The target is a polyamine aminopropyltransferase from Clostridium.

Target sequence: MKPYNYEFIQEEMKKYNSIIDELKLEGCSVCKDEISFKEADGYMCKINQEEIFTRIKLFKDNEFIMEISPREIQGSYHSIKFAKGKVGVVGLGLGYSVQEIAKNSRVDEIIVYEISEEIIDVYNRHFKDNPKIRIINKDAYKAEREKFDFFFVDIYGYEITSKVVEDYKKFNALHEIEEYTFWGVEHFLLSCKYDDLLWIFIPEIWVEMSKKAYESMDMCGLMKSYKPLDDELATSILMEFKPILNEL

The binder is a helical minibinder of 70 residues.

Starting sequence: VVHSESDKERMRYAERVYDYVRDRLEREGDKAKLARLNELFAELRRLYDEGSERPIRVLVLEFVEEQSKL

Computed backbone of the complex, before any changes:
């Protein structure tokens, strides 16, 4: 079951490796390396496969920005599938999420906010123009107010922090957003205690995405390797969300 | 009365809280608290069905807060 079945991940890695080449620009680079699926880790679980794959990494100013890997593919999957109508995306990266969202027949247009002109240049060297996709070279926090059916903040690492709460506030104040998501929301929500979640108005889309991620891991026999966020961290972030989500 | 999708989502949340607390109180056998829970939820349901000048969001949060004292 996608996104945790092994064949899906292999197919996605092969596809994006055939599109994206190594590249070195002033201040920005794309590098590839080989790693086993077993060593790479998935999104919330281990991929127990010995096979080697080529992962694709983006660097800016010698700092790691993001990668296309099993974790990124699995972590983006439900946001891609739930996207609809006018979509806003914060962060371009190598373009995985944006390209896959554009393939969703329910999506009419995508506005992508990317602050780095160099990252946009890298993206444009690998992907042809798509009429659904408009990339705006701007600080997402300073964007002009828009109305979005779906908004996806794609700038977080696997270990989420209270920044997800701050950004939720800022982007919902800046824009009119029907459905808000962020990379890592399933990991966050599944790490929270059920009794705590009950007293907080959790967006139904976050619940549904988390449920589907759990079901896919379970159907693929991966729950034995499931490891949540630190309990105190998850609880702390949830308690910061509480007054905001309840709109106190 | 016609409710927005946001208000419907808020009411579904209130229903989940009610179901959870009701099930707990039934297991505990606390008739007085169960009667109070049912009273609180019936009032919320009535205001929702009739329409209220107060936002549904606020009515739901008041319900969640009041039942949390049980």
């Amino acid at each position: 079951m996608k996104p945790y079945n092994y064949e899906f991940i292999q197919e996605e890695m092969k596809k994006y490796n055939s599109i994206i080449d190594e590249l070195k620009l002033e201040g920005c680079s794309v590098c590839k390396d080989e790693i086993s699926f077993k060593e790479a880790d998935g999104y919330m679980c281990k991929i127990n496969q010995e096979e080697i794959f080529t992962r694709i990494k983006l660097f800016k100013d010698n700092e790691f920005i993001m990668e296309i890997s099993p974790r990124e593919i699995q972590g983006s999957y439900h946001s891609i599938k739930f996207a609809k109508g006018k979509v806003g995306v914060v962060g371009l990266g190598l373009g995985y999420s944006v390209q896959e969202i554009a393939k969703n027949s329910r999506v009419d247009e995508i506005i992508v906010y990317e602050i780095s002109e160099e990252i946009i240049d890298v993206y444009n060297r690998h992907f042809k123009d798509n009429p659904k996709i408009r990339i705006i070279n701007k600080d997402a926090y300073k964007a002009e107010r828009e109305k979005f059916d779906f908004f996806f903040v794609d700038i977080y690492g696997y270990e989420i922090t209270s920044k997800v709460v701050e950004d939720y506030k800022k982007f919902n104040a800046l824009h009119e957003i029907e459905e808000y998501t962020f990379w890592g929301v399933e990991h966050f929500l599944l790490s929270c205690k059920y009794d705590d979640l009950l007293w907080i108005f959790i967006p139904e889309i976050w619940v549904e995405m988390s449920k589907k991620a759990y079901e896919s891991m379970d159907m693929c026999g991966l729950m034995k390797s499931y490891k949540p966020l630190d309990d105190e961290l998850a609880t702390s972030i949830l308690m910061e969300f509480k007054p905001i989500l309840n709109e106190l | 009365v016609v409710h927005s999708e946001s208000d419907k989502e808020r009411m579904r949340y209130a229903e989940r809280v009610y179901d959870y607390v009701r099930d707990r109180l039934e297991r505990e056998g606390d008739k007085a608290k169960l009667a109070r829970l049912n009273e609180l939820f019936a009032e919320l349901r009535r205001l929702y069905d009739e329409g209220s000048e107060r936002p549904i969001r606020v009515l739901v949060l008041e319900f969640v807060e009041e039942q949390s004292k049980l």

The site lies toward the target's C-terminus. It combines a hydrophobic patch (Tyr194, Leu198, Trp199, Ile200 and Phe201), the acidic Glu204, and the end of the chain from Lys242 to Leu248. The binder meets it with helices 1 and 3. Throughout, residues numbered up to 70 are the binder's, and higher numbers are the target's.

Every structure and binding outcome described here comes from computation, not from measurement. Each mutant is made from and compared with the reference, the best design so far, which is initially the starting sequence.

What does R10S do? The binder's Arg10, on helix 1, lies against Phe201, hydrogen-bonds to the backbone of Leu245 and forms a salt bridge with Glu247.

Prediction: Binding is expected to be weaker, and the reference stays. The mutant cannot be placed reliably on the target, so its contacts are unknown. Serine is probably too short to span Phe201 and the end of the target chain.

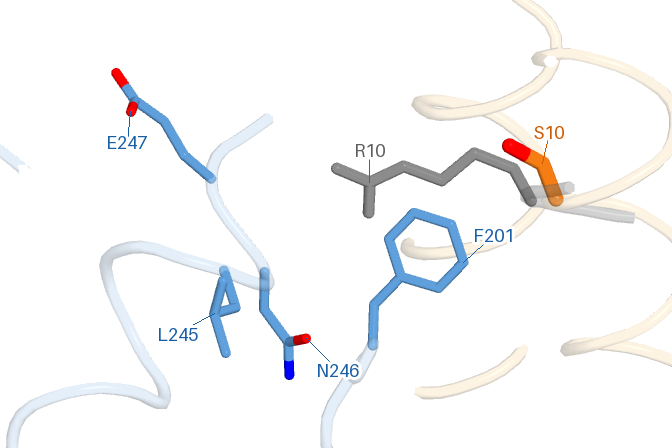
R10S, with the old side chain in gray, the new one in orange, and target residues Phe201, Leu245, Asn246 and Glu247 in blue. Only one of the repeated predictions is pictured each time, with dashes for its possible hydrogen bonds; the description keeps to bonds found in a majority of the models.

How does E9L fare? Glu9, on helix 1, touches Phe201 and Glu204 and hydrogen-bonds to the latter's backbone, while bringing two negative charges close together.

Prediction: Computed binding is much weaker, so the edit is dropped. No dependable bound arrangement emerges. Leucine removes the charge repulsion, but its side chain cannot hydrogen-bond, which suggests that a polar tip matters here.

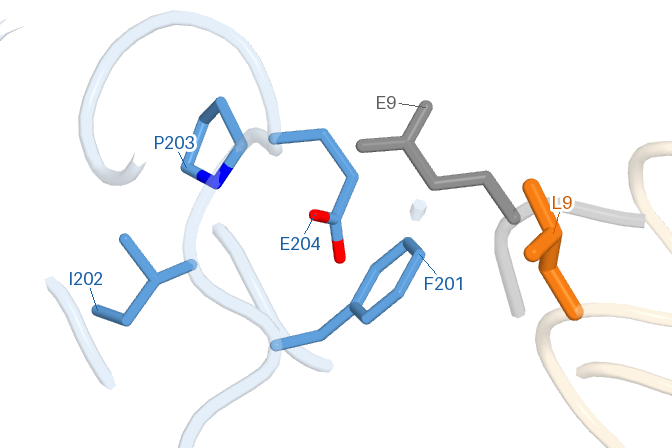
E9L beside target residues Phe201, Pro203 and Glu204.

What happens when E9Q and S68R are combined? Glu9 sits against Phe201 and the like-charged Glu204, while Ser68, on helix 3, has no consistent contact with the target.

Prediction: Predicted binding is much stronger, and both edits enter the reference. Gln9 still touches Phe201 and Glu204, and Arg68 reaches Trp199, although it comes near the positive Lys242. The binder's Glu5 now lies near Glu204. Glutamine plausibly relieves repulsion while staying polar, and arginine adds cover for the tryptophan ring, but this mutant cannot divide the credit.

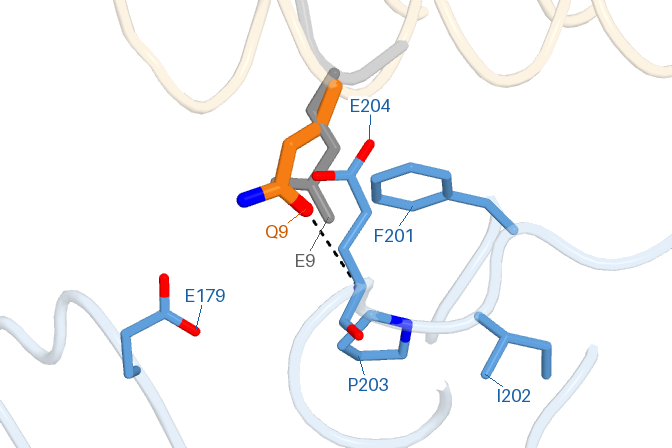
E9Q with target residues Glu179, Phe201, Pro203 and Glu204.

What about Q9H together with V17W? In the reference, Gln9 contacts Phe201 and Glu204, and Val17, farther along helix 1, rests on Trp199.

Prediction: The pair gives much weaker predicted binding and is set aside. The modelling settles on no trustworthy placement. Tryptophan may crowd the space that valine fills, or histidine may fit less well than flexible glutamine; either or both could be responsible.

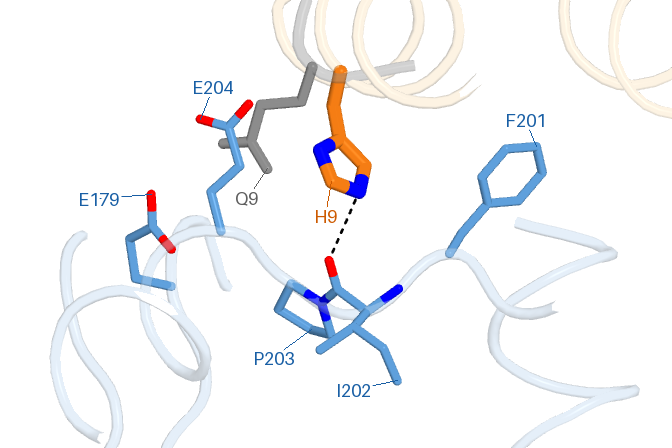
Q9H near target residues Glu179, Phe201 and Glu204.

How does the interface respond to Y13H? Tyr13, on helix 1, hydrogen-bonds to the backbones of Leu198, Trp199 and Ile200, and lies against Leu198, Ile200 and Phe201.

Prediction: Modelled binding is stronger, and His13 is carried forward. It keeps the hydrogen bonds to Leu198 and Ile200 and the packing against Ile200 and Phe201. Since it makes fewer contacts than tyrosine, contacts alone do not explain the gain. The smaller polar ring may sit more comfortably against this stretch of backbone.

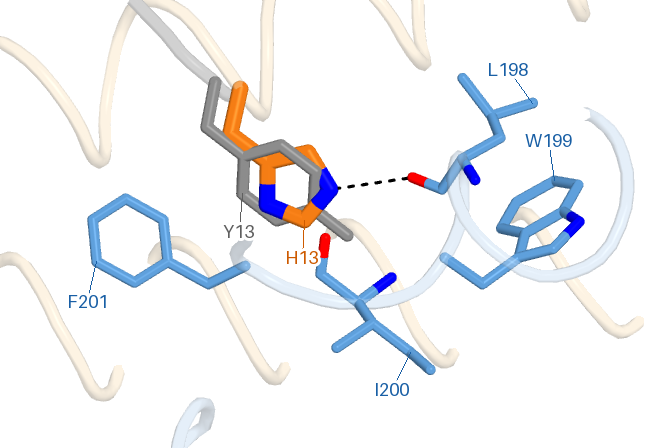
Y13H with target residues Leu198, Trp199, Ile200 and Phe201.

What follows from E26L? Glu26 belongs to helix 1 and makes no lasting contact with the target.

Prediction: Predicted binding is essentially unchanged, and the reference keeps Glu26. Leucine does not engage the target either, which is probably why exchanging a charge for a hydrophobic group matters so little.

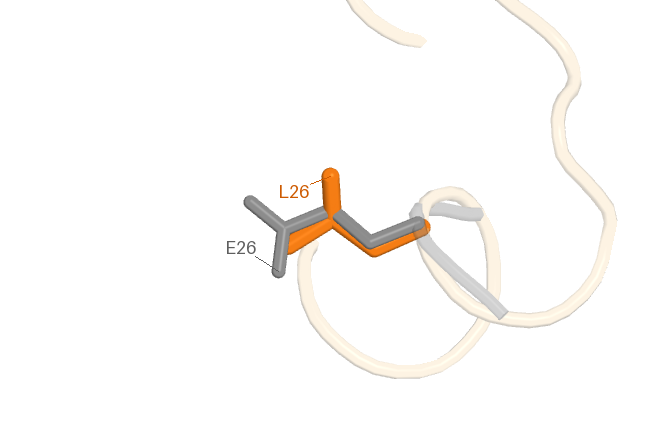
E26L, with no target residue near enough to be drawn.

What is the effect of V17I? Val17 nestles against Leu198 and Trp199 in the target's hydrophobic patch.

Prediction: This mutant is predicted to bind more weakly, so valine stays. Ile17 touches the same residues, but on helix 3, Leu61 loses Asn246 and Arg68 loses Trp199. The extra bulk may prop the binder slightly away from the target, a reading that also fits the mutant containing V17W.

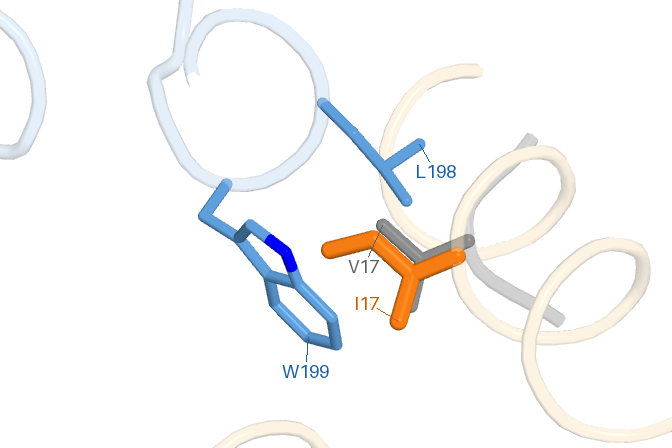
V17I next to target residues Leu198 and Trp199.

How do Q9G and R57Q act together? Gln9 touches Phe201 and Glu204 and, in this reference, hydrogen-bonds to the Glu204 backbone. Arg57, on helix 3, engages Glu247 through packing, a backbone hydrogen bond and a salt bridge.

Prediction: Binding comes out much weaker in the computation, and neither edit is kept. Gly9 only grazes its former partners, and Gln57 touches Leu248 in place of Glu247. Polar links vanish at two parts of the site, and glycine may also loosen helix 1, but the share of each edit is unknown.

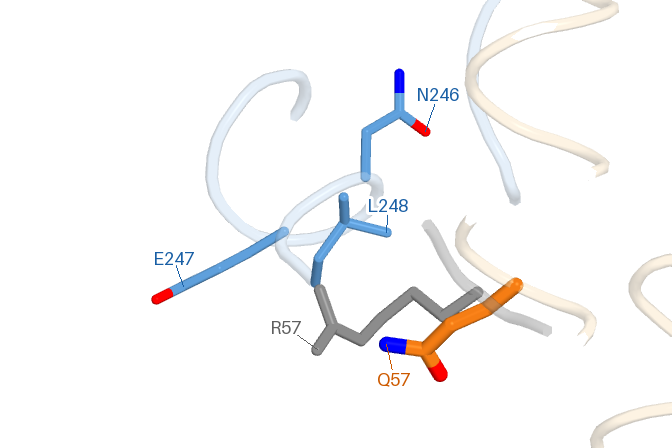
R57Q with target residues Asn246, Glu247 and Leu248.

What does R10G change? Arg10 now leans on Phe201 and hydrogen-bonds to the backbones of Leu245 and Asn246.

Prediction: Much weaker binding is predicted, and Arg10 remains. Gly10 hardly reaches Phe201, and the binder shifts. Arg57 moves onto Phe201 and the Leu245 backbone, and Val58 meets Leu248. Meanwhile Gln9 loses Phe201 and its hydrogen bond to Glu204, and His13 stops packing against Ile200. Taken with R10S, this suggests that the long arginine holds helix 1 in register.

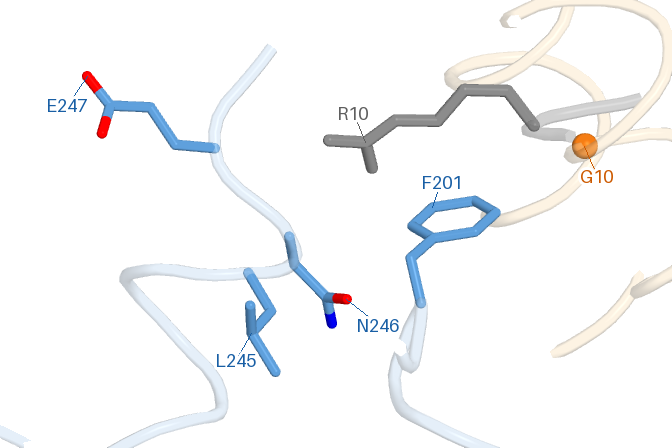
R10G among target residues Phe201, Leu245, Asn246 and Glu247.

Where does Y20E lead? The ring of Tyr20, on helix 1, lies against Tyr194 and Leu198.

Prediction: It leads to much weaker predicted binding, leaving the reference as it is. Glu20 retains only Tyr194, and the binder repositions. Arg57, Val60 and Leu61 gather on Phe201, while Gln9 loses that ring and its hydrogen bond to Glu204. A carboxylate is probably a poor substitute for an aromatic ring on this hydrophobic surface, especially with the target's Asp195 nearby.

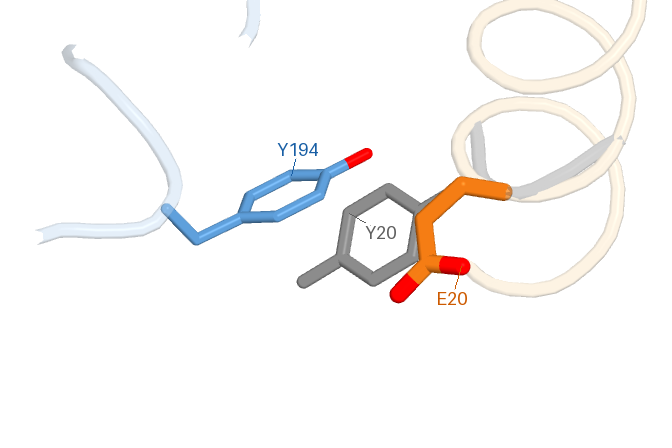
Y20E beside target residue Tyr194, with the old binder superimposed on the new pose.

What comes of pairing R10T with L61Y? Arg10 links Phe201 to the backbones of Leu245 and Asn246, and Leu61, on helix 3, touches Asn246 and Leu248.

Prediction: Computed binding is far weaker, and both edits are discarded. The binder's position on the target is too uncertain to read contacts from. Shortening residue 10 is a likely contributor, given the serine and glycine mutants, so little can be concluded about Tyr61 itself.

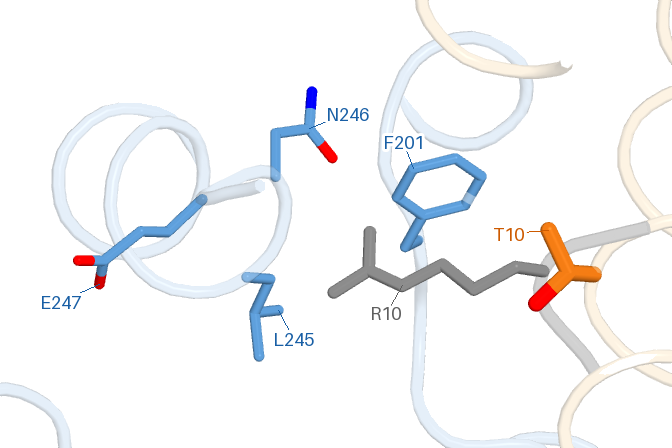
R10T with target residues Phe201, Leu245, Asn246 and Glu247.

How does a mutant with Q9A and R68F compare? Gln9 contacts Phe201 and Glu204, with a hydrogen bond to the latter's backbone. Arg68 lies on Trp199, near Lys242.

Prediction: Its modelled binding is weaker, so the reference holds. Ala9 keeps Phe201 but loses Glu204, while Phe68 still covers Trp199 and brings no charge near Lys242. The lost hydrogen bond is a plausible cause, although the phenylalanine is not tested alone.

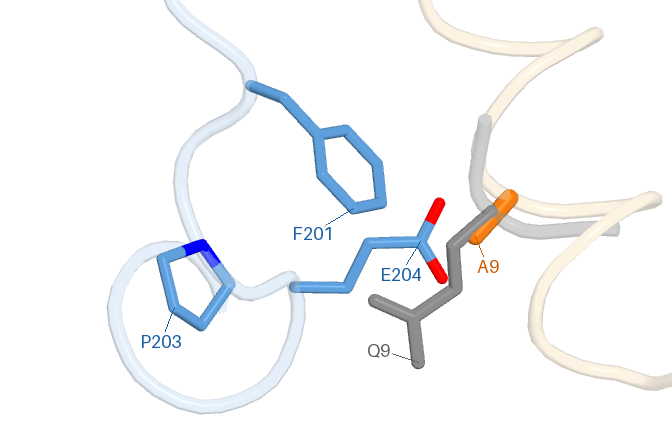
Q9A near target residues Phe201, Pro203 and Glu204.

What does R68A do on its own? Arg68 rests against Trp199, with its positive charge close to that of Lys242.

Prediction: Predicted binding becomes much weaker, and arginine is retained. Ala68 has no stable target contact, and Arg57 loses its salt bridge with Glu247. Reaching Trp199 with a long side chain appears to be worth more than avoiding the nearby like charge.

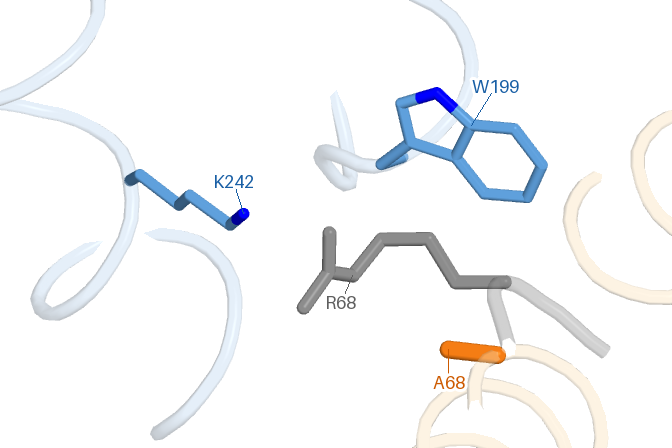
R68A with target residues Trp199 and Lys242.

And what of Q67T? Gln67, on helix 3, is another of the binder residues touching Trp199.

Prediction: Stronger binding is predicted, and Thr67 joins the reference. It only brushes Trp199. Elsewhere, Arg10 gains a hydrogen bond to the Leu248 backbone, and Arg57 gains contact with Leu248 while losing its salt bridge with Glu247. The benefit may be indirect, with the shorter side chain letting the binder settle against the end of the target chain.

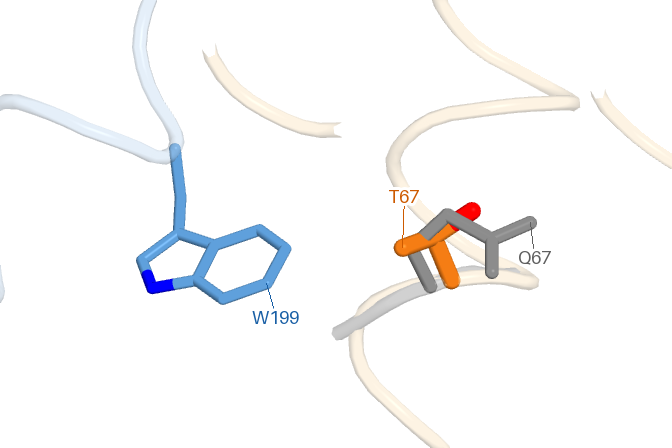
Q67T beside target residue Trp199.

How does R68K turn out? Arg68 still contacts Trp199 and sits near Lys242.

Prediction: Expected binding is about the same, and the reference keeps arginine. Lys68 has the same neighbours, and the binder's Arg16 gains a salt bridge with Glu204. Set beside R68A, this suggests that reach matters more here than arginine's particular head group.

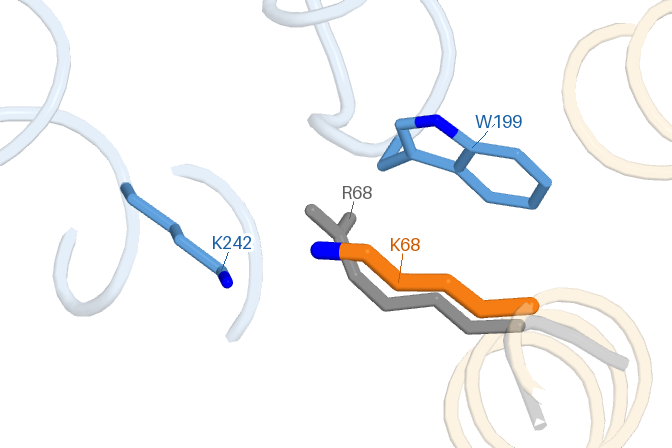
R68K next to target residues Trp199 and Lys242.

What happens with R57M? Arg57 lies along Glu247 and Leu248 and hydrogen-bonds to the Glu247 backbone.

Prediction: Binding is computed to be weaker, so the edit is not adopted. Met57 preserves the packing but not the hydrogen bond. Val58 gains contact with Leu248, yet Arg10 loses its bonds to Asn246 and Leu248, and His13 its bond to Ile200. Arginine's polar tip seems to support a wider network that packing alone cannot maintain.

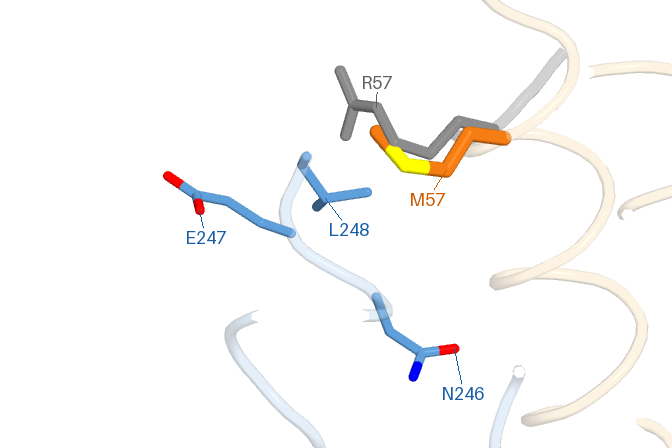
R57M with target residues Asn246, Glu247 and Leu248.

What do Y20P and R57L do in combination? Tyr20 covers Tyr194 and Leu198, while Arg57 touches Glu247 and Leu248 and bonds to the former's backbone.

Prediction: Predicted binding is much weaker, and the reference is unchanged. No credible binding arrangement is found. Proline removes the aromatic ring and may distort helix 1, and leucine cannot supply arginine's hydrogen bond, but their effects cannot be separated.

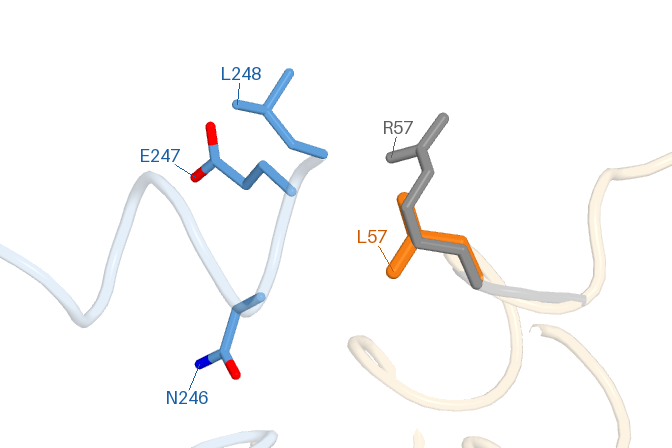
R57L near target residues Asn246, Glu247 and Leu248, with the mutant overlaid on the earlier design's pose.

The best design overall carries E9Q, Y13H, Q67T and S68R. Its predicted binding is much stronger than that of the starting design, and its interface is modelled with confidence.

Final sequence: VVHSESDKQRMRHAERVYDYVRDRLEREGDKAKLARLNELFAELRRLYDEGSERPIRVLVLEFVEETRKL

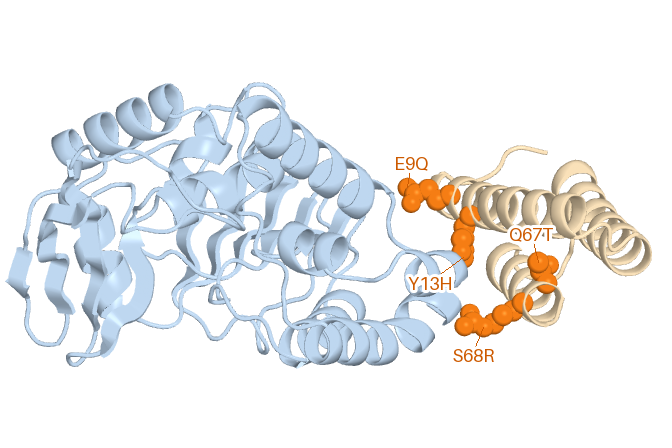
The whole final complex, with the target in pale blue, the binder in pale orange and the side chains that differ from the start as orange spheres.

The predictions favor a binder that covers the target's hydrophobic patch while hydrogen-bonding to the exposed backbone around it. On helix 1, that means a neutral, polar glutamine at position 9 beside Glu204, a long arginine at 10 joining Phe201 to the end of the target chain, and a compact polar ring, histidine, at 13. A small valine at 17 and an aromatic tyrosine at 20 suit the surface formed by Tyr194, Leu198 and Trp199. On helix 3, the predictions favor arginine at 57 for the Glu247 backbone, threonine over glutamine at 67, and a long arginine or lysine at 68 to reach Trp199. The binder's Arg12, Val21, Leu61 and Val64 also contact the target, but no mutant isolates their roles.

The same predictions argue against short side chains at 10 or 68, extra bulk at 17, an acid at 20, and hydrophobic replacements for the hydrogen-bonding residues at 9 and 57. Glycine at 9 and proline at 20 are suspect too, though both appear only in paired edits. Removing a nearby like charge is not favored when it also costs a backbone hydrogen bond or the contact of position 68 with Trp199.